# Substitutions in a minibinder against a replication factor A domain protein

The target was a replication factor A C-terminal domain-containing protein from Magnoliopsida.

Target sequence: MADDRPTTLNCTVVAVDCECLWYRVCADCERSLSDDPAATCKYCEFDPLKPHIVRPSKRLFRIQVSIATDTEVFVVICFDRVAKVLLGCSADELFHFAKFHPFTATTVGRILEGEMLRVTLSKAKNGYSQHLRVASVVPLRTGFQPAISTLKKIYKIENVEGGNNQHGVQGPPREARHYQQDQENGSASQQH

Starting binder: MSSMDVLMIIMSILRELDQEDLEIVARVMIENSGKPYLETAKEIFKGIFGIEPISASAKIENGEGILIFETKKGKFRMSAPLPKEKN

This is the structural model for those sequences.
């Protein structure tokens, strides 16, 4: 085929790379900033029409996700617009949430694993990128909720001022089971 | 049974796994890209339980996805509810 057309396909989420969910950019031009928290945008500092030449930074999502199609498993990149569909919040909002909840990133990954998606994939422009980019995403599961909604339920944000958690037991998100088969003869009732 | 059906069964069972087993599944899924998903399921079972399966099969019953592994130590069954797709 002579041209690269976007490919639309159904997939499931196998894994989310939780180590790097976002990156800092200039709030005005969105060019990437270094990891130095003091770094500022050099391009916007030269605007002679603005007396305040320093622009604040913001965070944008860049999330590596392993997806499985009917035939293949591979890594794709979800940038900010698409990631917001899955997460239901901005990268700055998730960053602030994570400051108070230390397992936020891994919990996001756990929430998204197994979700059914329709994605449109496109190639990276620079030719050196090894991963396709997600141009659009449509969640397919009837019960889908953006991850921030599930995070808030897990951490029970709304009952903080209740000051009294009589159910105070933090339940695990969900217990894994169903592959503890009776590899032995049902010894739960061992008199038997 | 289509490849997509087998994939859905595997991924539904993933929701029931703990974090340690999930890391095994993700690694195995990535390493076995392009292979039939029933073969990948055998590798997942081996990675989690350390037992080499002789065969694997999949079926759907009453809205549940089921994987069955035949091994020298017996037959093992894993199951989970299948998700419903929005139309």

All structures and outcomes described here are computational predictions, and none has been tested by experiment.

## Trial 1: A26K

Binder residue A26, on helix 2, only grazed V14 and A15 of a target strand. The A26K mutant showed greatly enhanced predicted binding and became the working design. The lysine lay against target A15 and E113 and formed a salt bridge with the latter. It probably filled out a contact that alanine was too small to make, although this trial did not separate packing from charge.

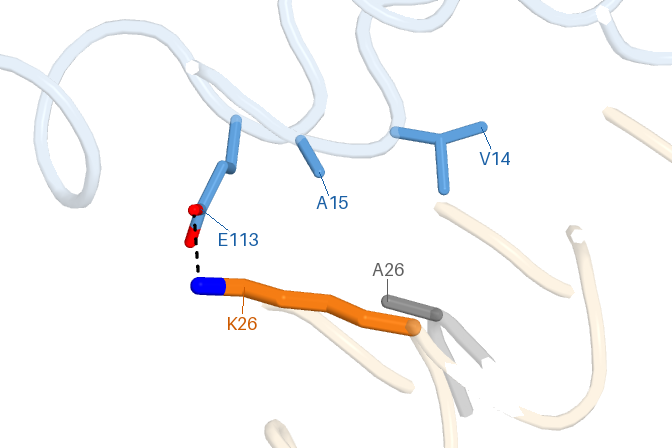
A26K with target V14, A15 and E113, showing the old side chain in gray, the new one in orange and target residues in blue. The close-ups each come from a single predicted structure, whose polar contacts are dashed; only those that persist from model to model count as bonds in the text.

## Trial 2: M29R

About a turn along the same helix, M29 rested on target V14. With M29R adopted, the target was expected to be held far more weakly, so methionine stayed. The variant could not be placed reliably on the target, leaving its contacts unknown. A plausible cause was the cost of pushing a charged group against a nonpolar surface.

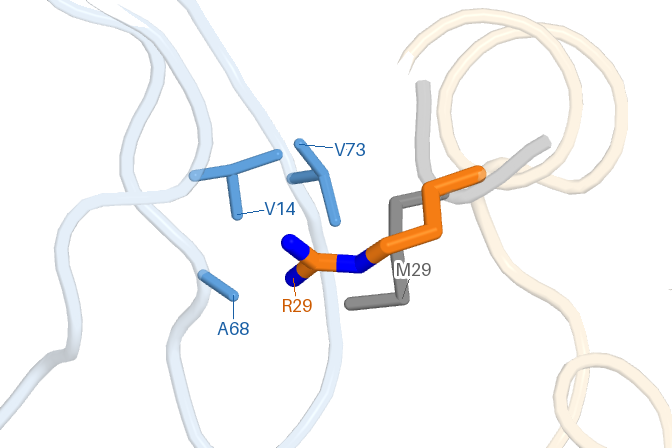
M29R laid onto the earlier design's pose, with target V14, A68 and V73.

## Trial 3: L22R

L22, earlier in binder helix 2, leaned on R110 of a target helix. Upon L22R, the complex was predicted to form more readily, and the substitution joined A26K in the working design. The arginine still lay along target R110, but also hydrogen-bonded to its backbone and formed a salt bridge with target E113. Binder K26 gained contact with target V14 as well. These additions apparently outweighed the repulsion between the two arginines.

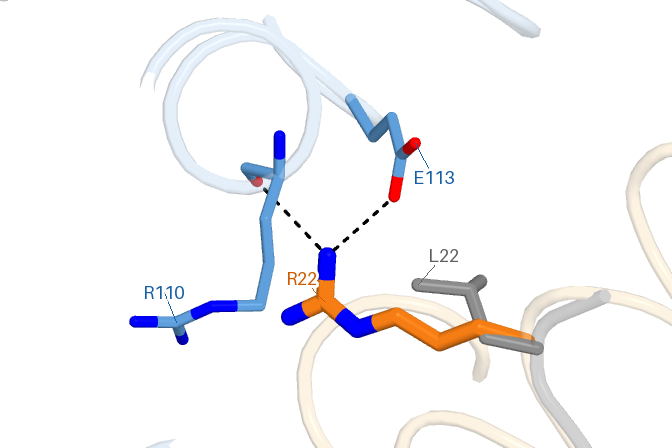
L22R with target R110 and E113, the old binder laid onto the new pose.

## Trial 4: D18P

D18, in the loop between binder helices 1 and 2, had no stable contact with the target. When introduced, D18P had essentially no effect on computed binding and was not kept. Proline found no partner either, and the loop seemed to tolerate its restricted backbone.

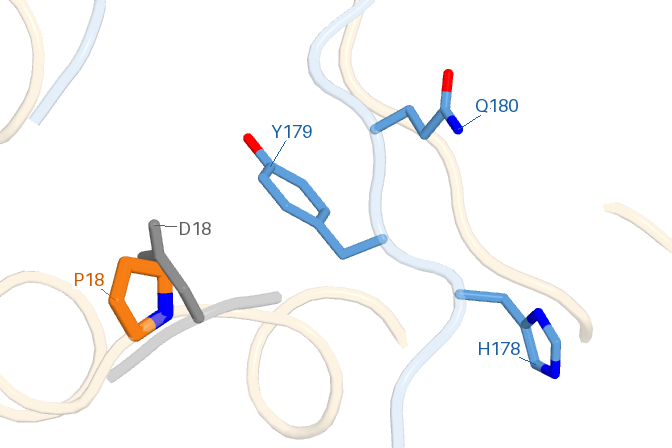
D18P with target H178, Y179 and Q180.

## Trial 5: K86L

In the binder's C-terminal tail, K86 shared a backbone hydrogen bond with target L140 and touched R141 and T142. The K86L mutant preserved predicted binding, and lysine was retained. Leucine kept those interactions and added packing against L140. The tail probably held on here through its main chain, which either residue could supply.

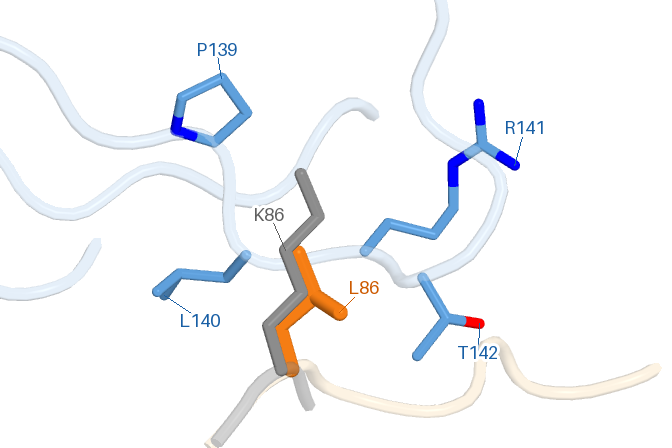
K86L with target P139, L140, R141 and T142.

## Trial 6: L7A

L7, on binder helix 1, sat against target T12, A68 and T69. With L7A in place, the target was expected to be held about as tightly, and the working design did not change. Alanine hardly reached T12 and A68. Binder M4 traded target N10 for C11 and T12, binder S3 gained a hydrogen bond to the target D70 backbone, and binder R15 lost its salt bridge to target E115. The neighbors' new contacts may have offset the losses.

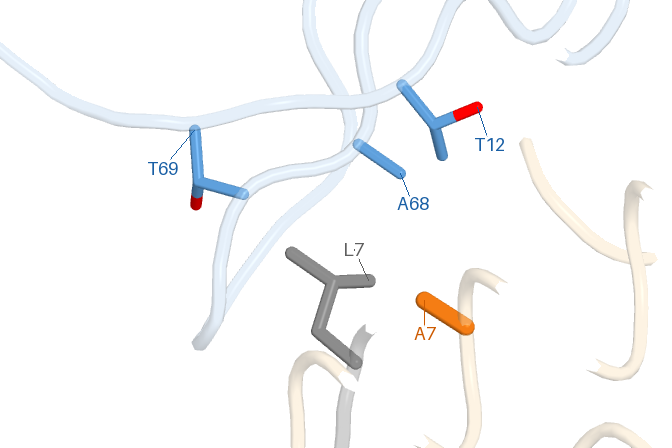
L7A with target T12, A68 and T69.

## Trial 7: F49L

F49, on binder helix 3, made no lasting target contact in the working design. Upon F49L, the modelled complex formed about as readily, and the substitution was set aside. Leucine likewise stayed clear of the target, which probably explained why this hydrophobic exchange mattered little.

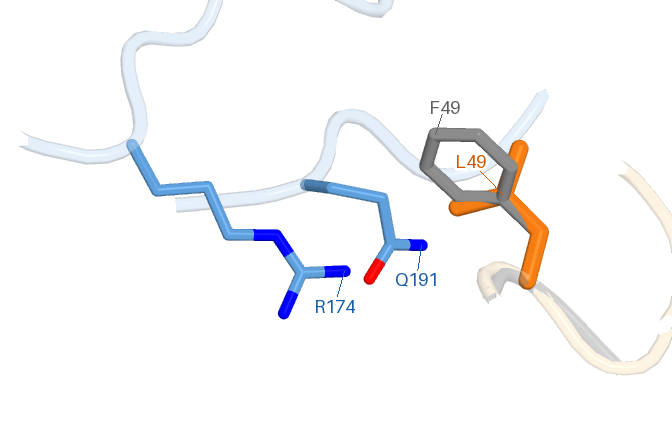
F49L with target R174 and Q191, the old binder laid onto the new pose.

## Trial 8: D21Y

D21, on binder helix 2, had no consistent partner on the target. Introducing D21Y left predicted binding much the same, so aspartate remained. The tyrosine also made no persistent contact, suggesting that its ring had no useful surface to cover.

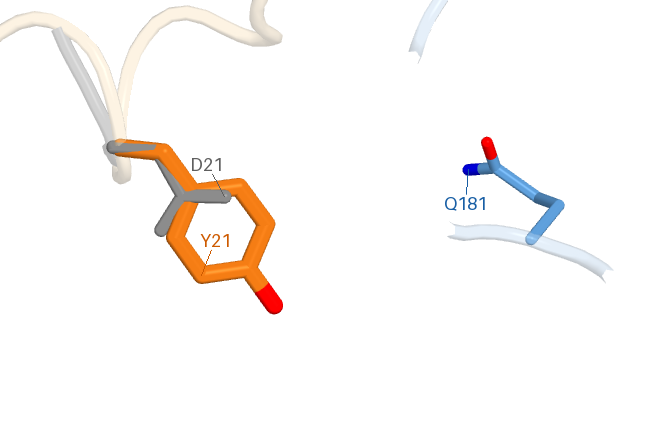
D21Y with target Q181.

## Trial 9: E85L

E85, in the binder's tail, touched target M116. In the E85L mutant, computed binding was preserved, and the substitution was not carried forward. Leucine reached both M116 and L140, and binder D21 gained a salt bridge to target R177, but binder P83 lost contact with M116. The tail seemed to have exchanged one nonpolar contact for another.

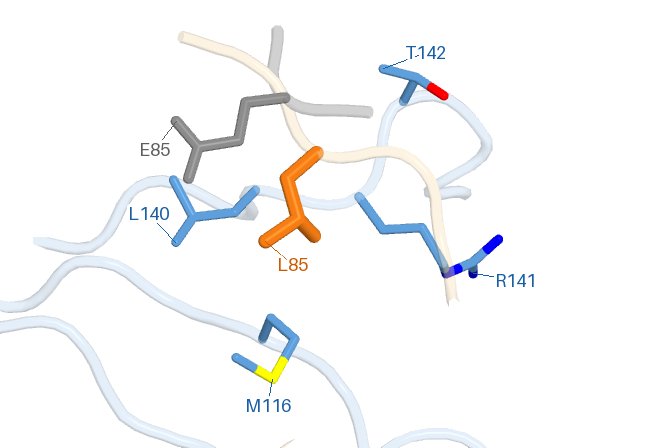
E85L with target M116, L140, R141 and T142.

## Trial 10: M29F

Binder M29 still lay on target V14. With M29F adopted, the model had the target held more weakly, and methionine was kept. The ring touched target V14, A68 and V73, so the contacts alone did not explain the decline. Taken with M29R, the result suggested a site that suited a side chain both nonpolar and flexible.

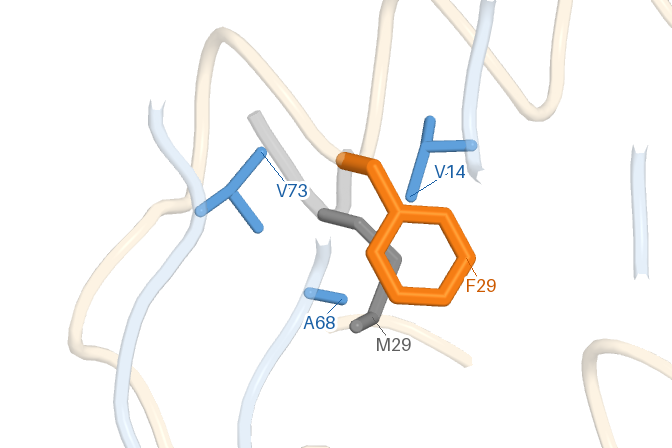
M29F with target V14, A68 and V73.

## Trial 11: L14M

L14, on binder helix 1, rested against target E113. Upon L14M, the complex was predicted to form about as readily, and leucine stayed. Methionine kept that contact, while binder Q19 came to touch target R110. The two similarly sized hydrophobic residues appeared interchangeable here.

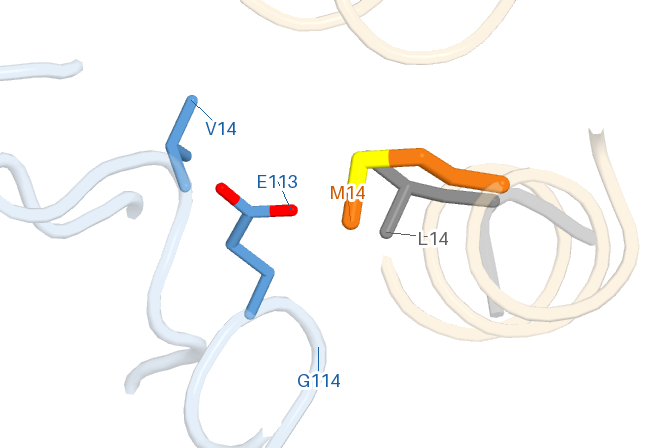
L14M with target V14, E113 and G114.

## Trial 12: K26T

Binder K26 lay across target V14, A15 and E113, forming a salt bridge with the last. When introduced, K26T had little effect on predicted binding, and the working design kept lysine. Threonine touched only V14. Binder D21 gained a salt bridge to target R177, while binder R15 lost its hydrogen bond to the target I111 backbone. The lysine's salt bridge thus seemed dispensable, perhaps because binder R22 now also paired with E113.

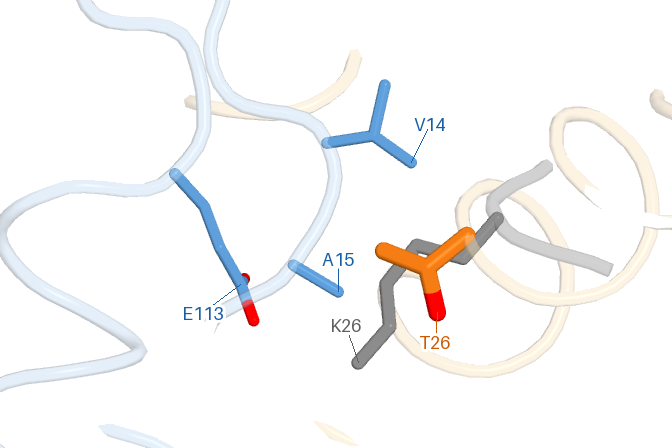
K26T with target V14, A15 and E113.

## Trial 13: K73Y

K73 occupied a binder loop without any regular target contact. The K73Y mutant showed roughly unchanged computed binding and was not retained. A backbone hydrogen bond appeared with target Q181, but that residue lay in a polar, probably flexible tail, where an isolated bond might be worth little.

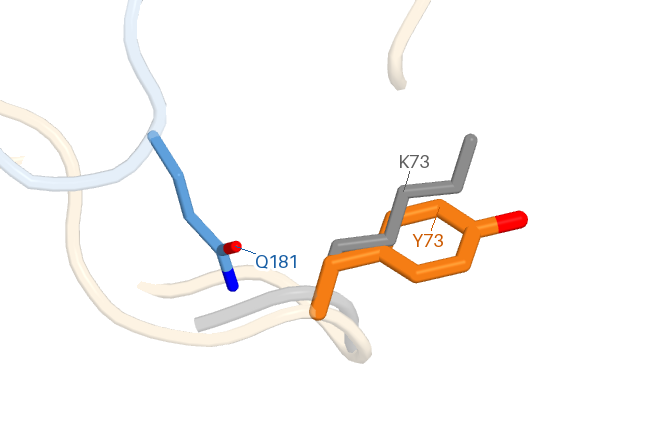
K73Y with target Q181, the old binder laid onto the new pose.

## Trial 14: K26Y

Tyrosine replaced binder K26, which contacted target V14 and A15 and paired with E113. With K26Y in place, the target was expected to be held more weakly, so lysine remained. The ring touched V14 and A15 but not E113, and binder M29 gained contact with target V73. Since threonine had given up the salt bridge without evident cost, the likelier problem was the bulk of the ring.

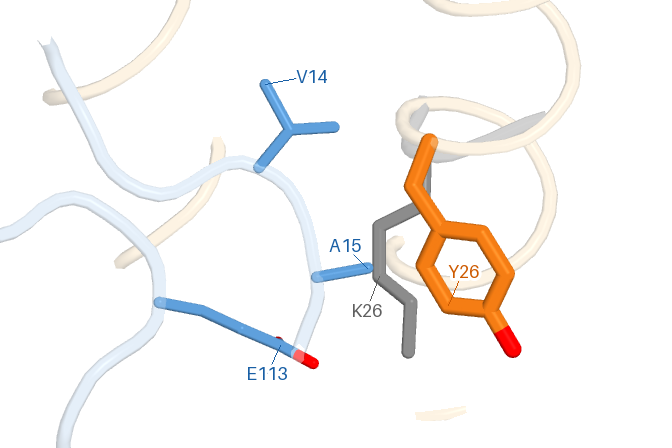
K26Y with target V14, A15 and E113, the old binder laid onto the new pose.

## Trial 15: I48L

I48, on binder helix 3, did not engage the target steadily. Upon I48L, the modelled complex formed about as readily, and isoleucine was kept. Leucine made no stable contact either, consistent with a conservative swap away from the interface.

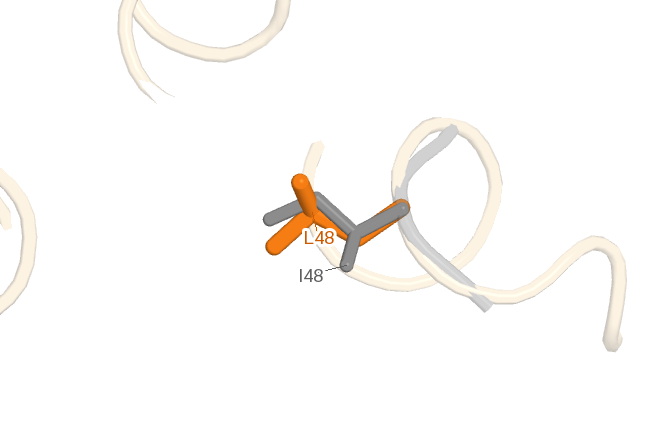
I48L, with the old binder laid onto the new pose.

## The final design: A26K and L22R

The best design carried A26K and L22R. Its interface was modelled with confidence, and it was predicted to bind far better than the start.

Final binder: MSSMDVLMIIMSILRELDQEDREIVKRVMIENSGKPYLETAKEIFKGIFGIEPISASAKIENGEGILIFETKKGKFRMSAPLPKEKN

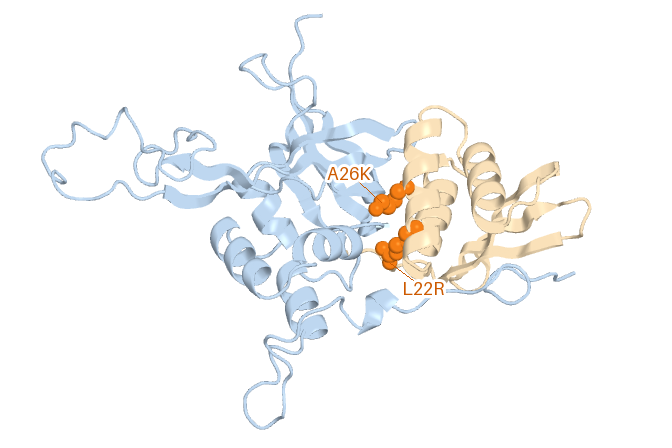
The final complex, with the target in pale blue, the binder in pale orange and the A26K and L22R side chains as orange spheres.

The predictions favored a binder that covered the target's strand surface around T12, V14 and A68 and offered positive charge to E113. Binder helix 2 mattered most among the positions tried. Position 22 did better with an arginine able to reach both target E113 and the R110 backbone. Position 26 favored lysine over alanine, though threonine served about as well once R22 was present. Position 29 favored the flexible, nonpolar methionine against target V14.

Binder helix 1 supplied further packing through M4, L7, M8, M11 and L14, and polar bonds through R15, although position 7 tolerated alanine and position 14 methionine. Tail positions 84 and 86 made main-chain hydrogen bonds to target T142 and L140.

The predictions argued against arginine at position 29 and against aromatic rings at 26 or 29. They showed no benefit from a more hydrophobic tail or from substitutions at positions lacking a stable target contact.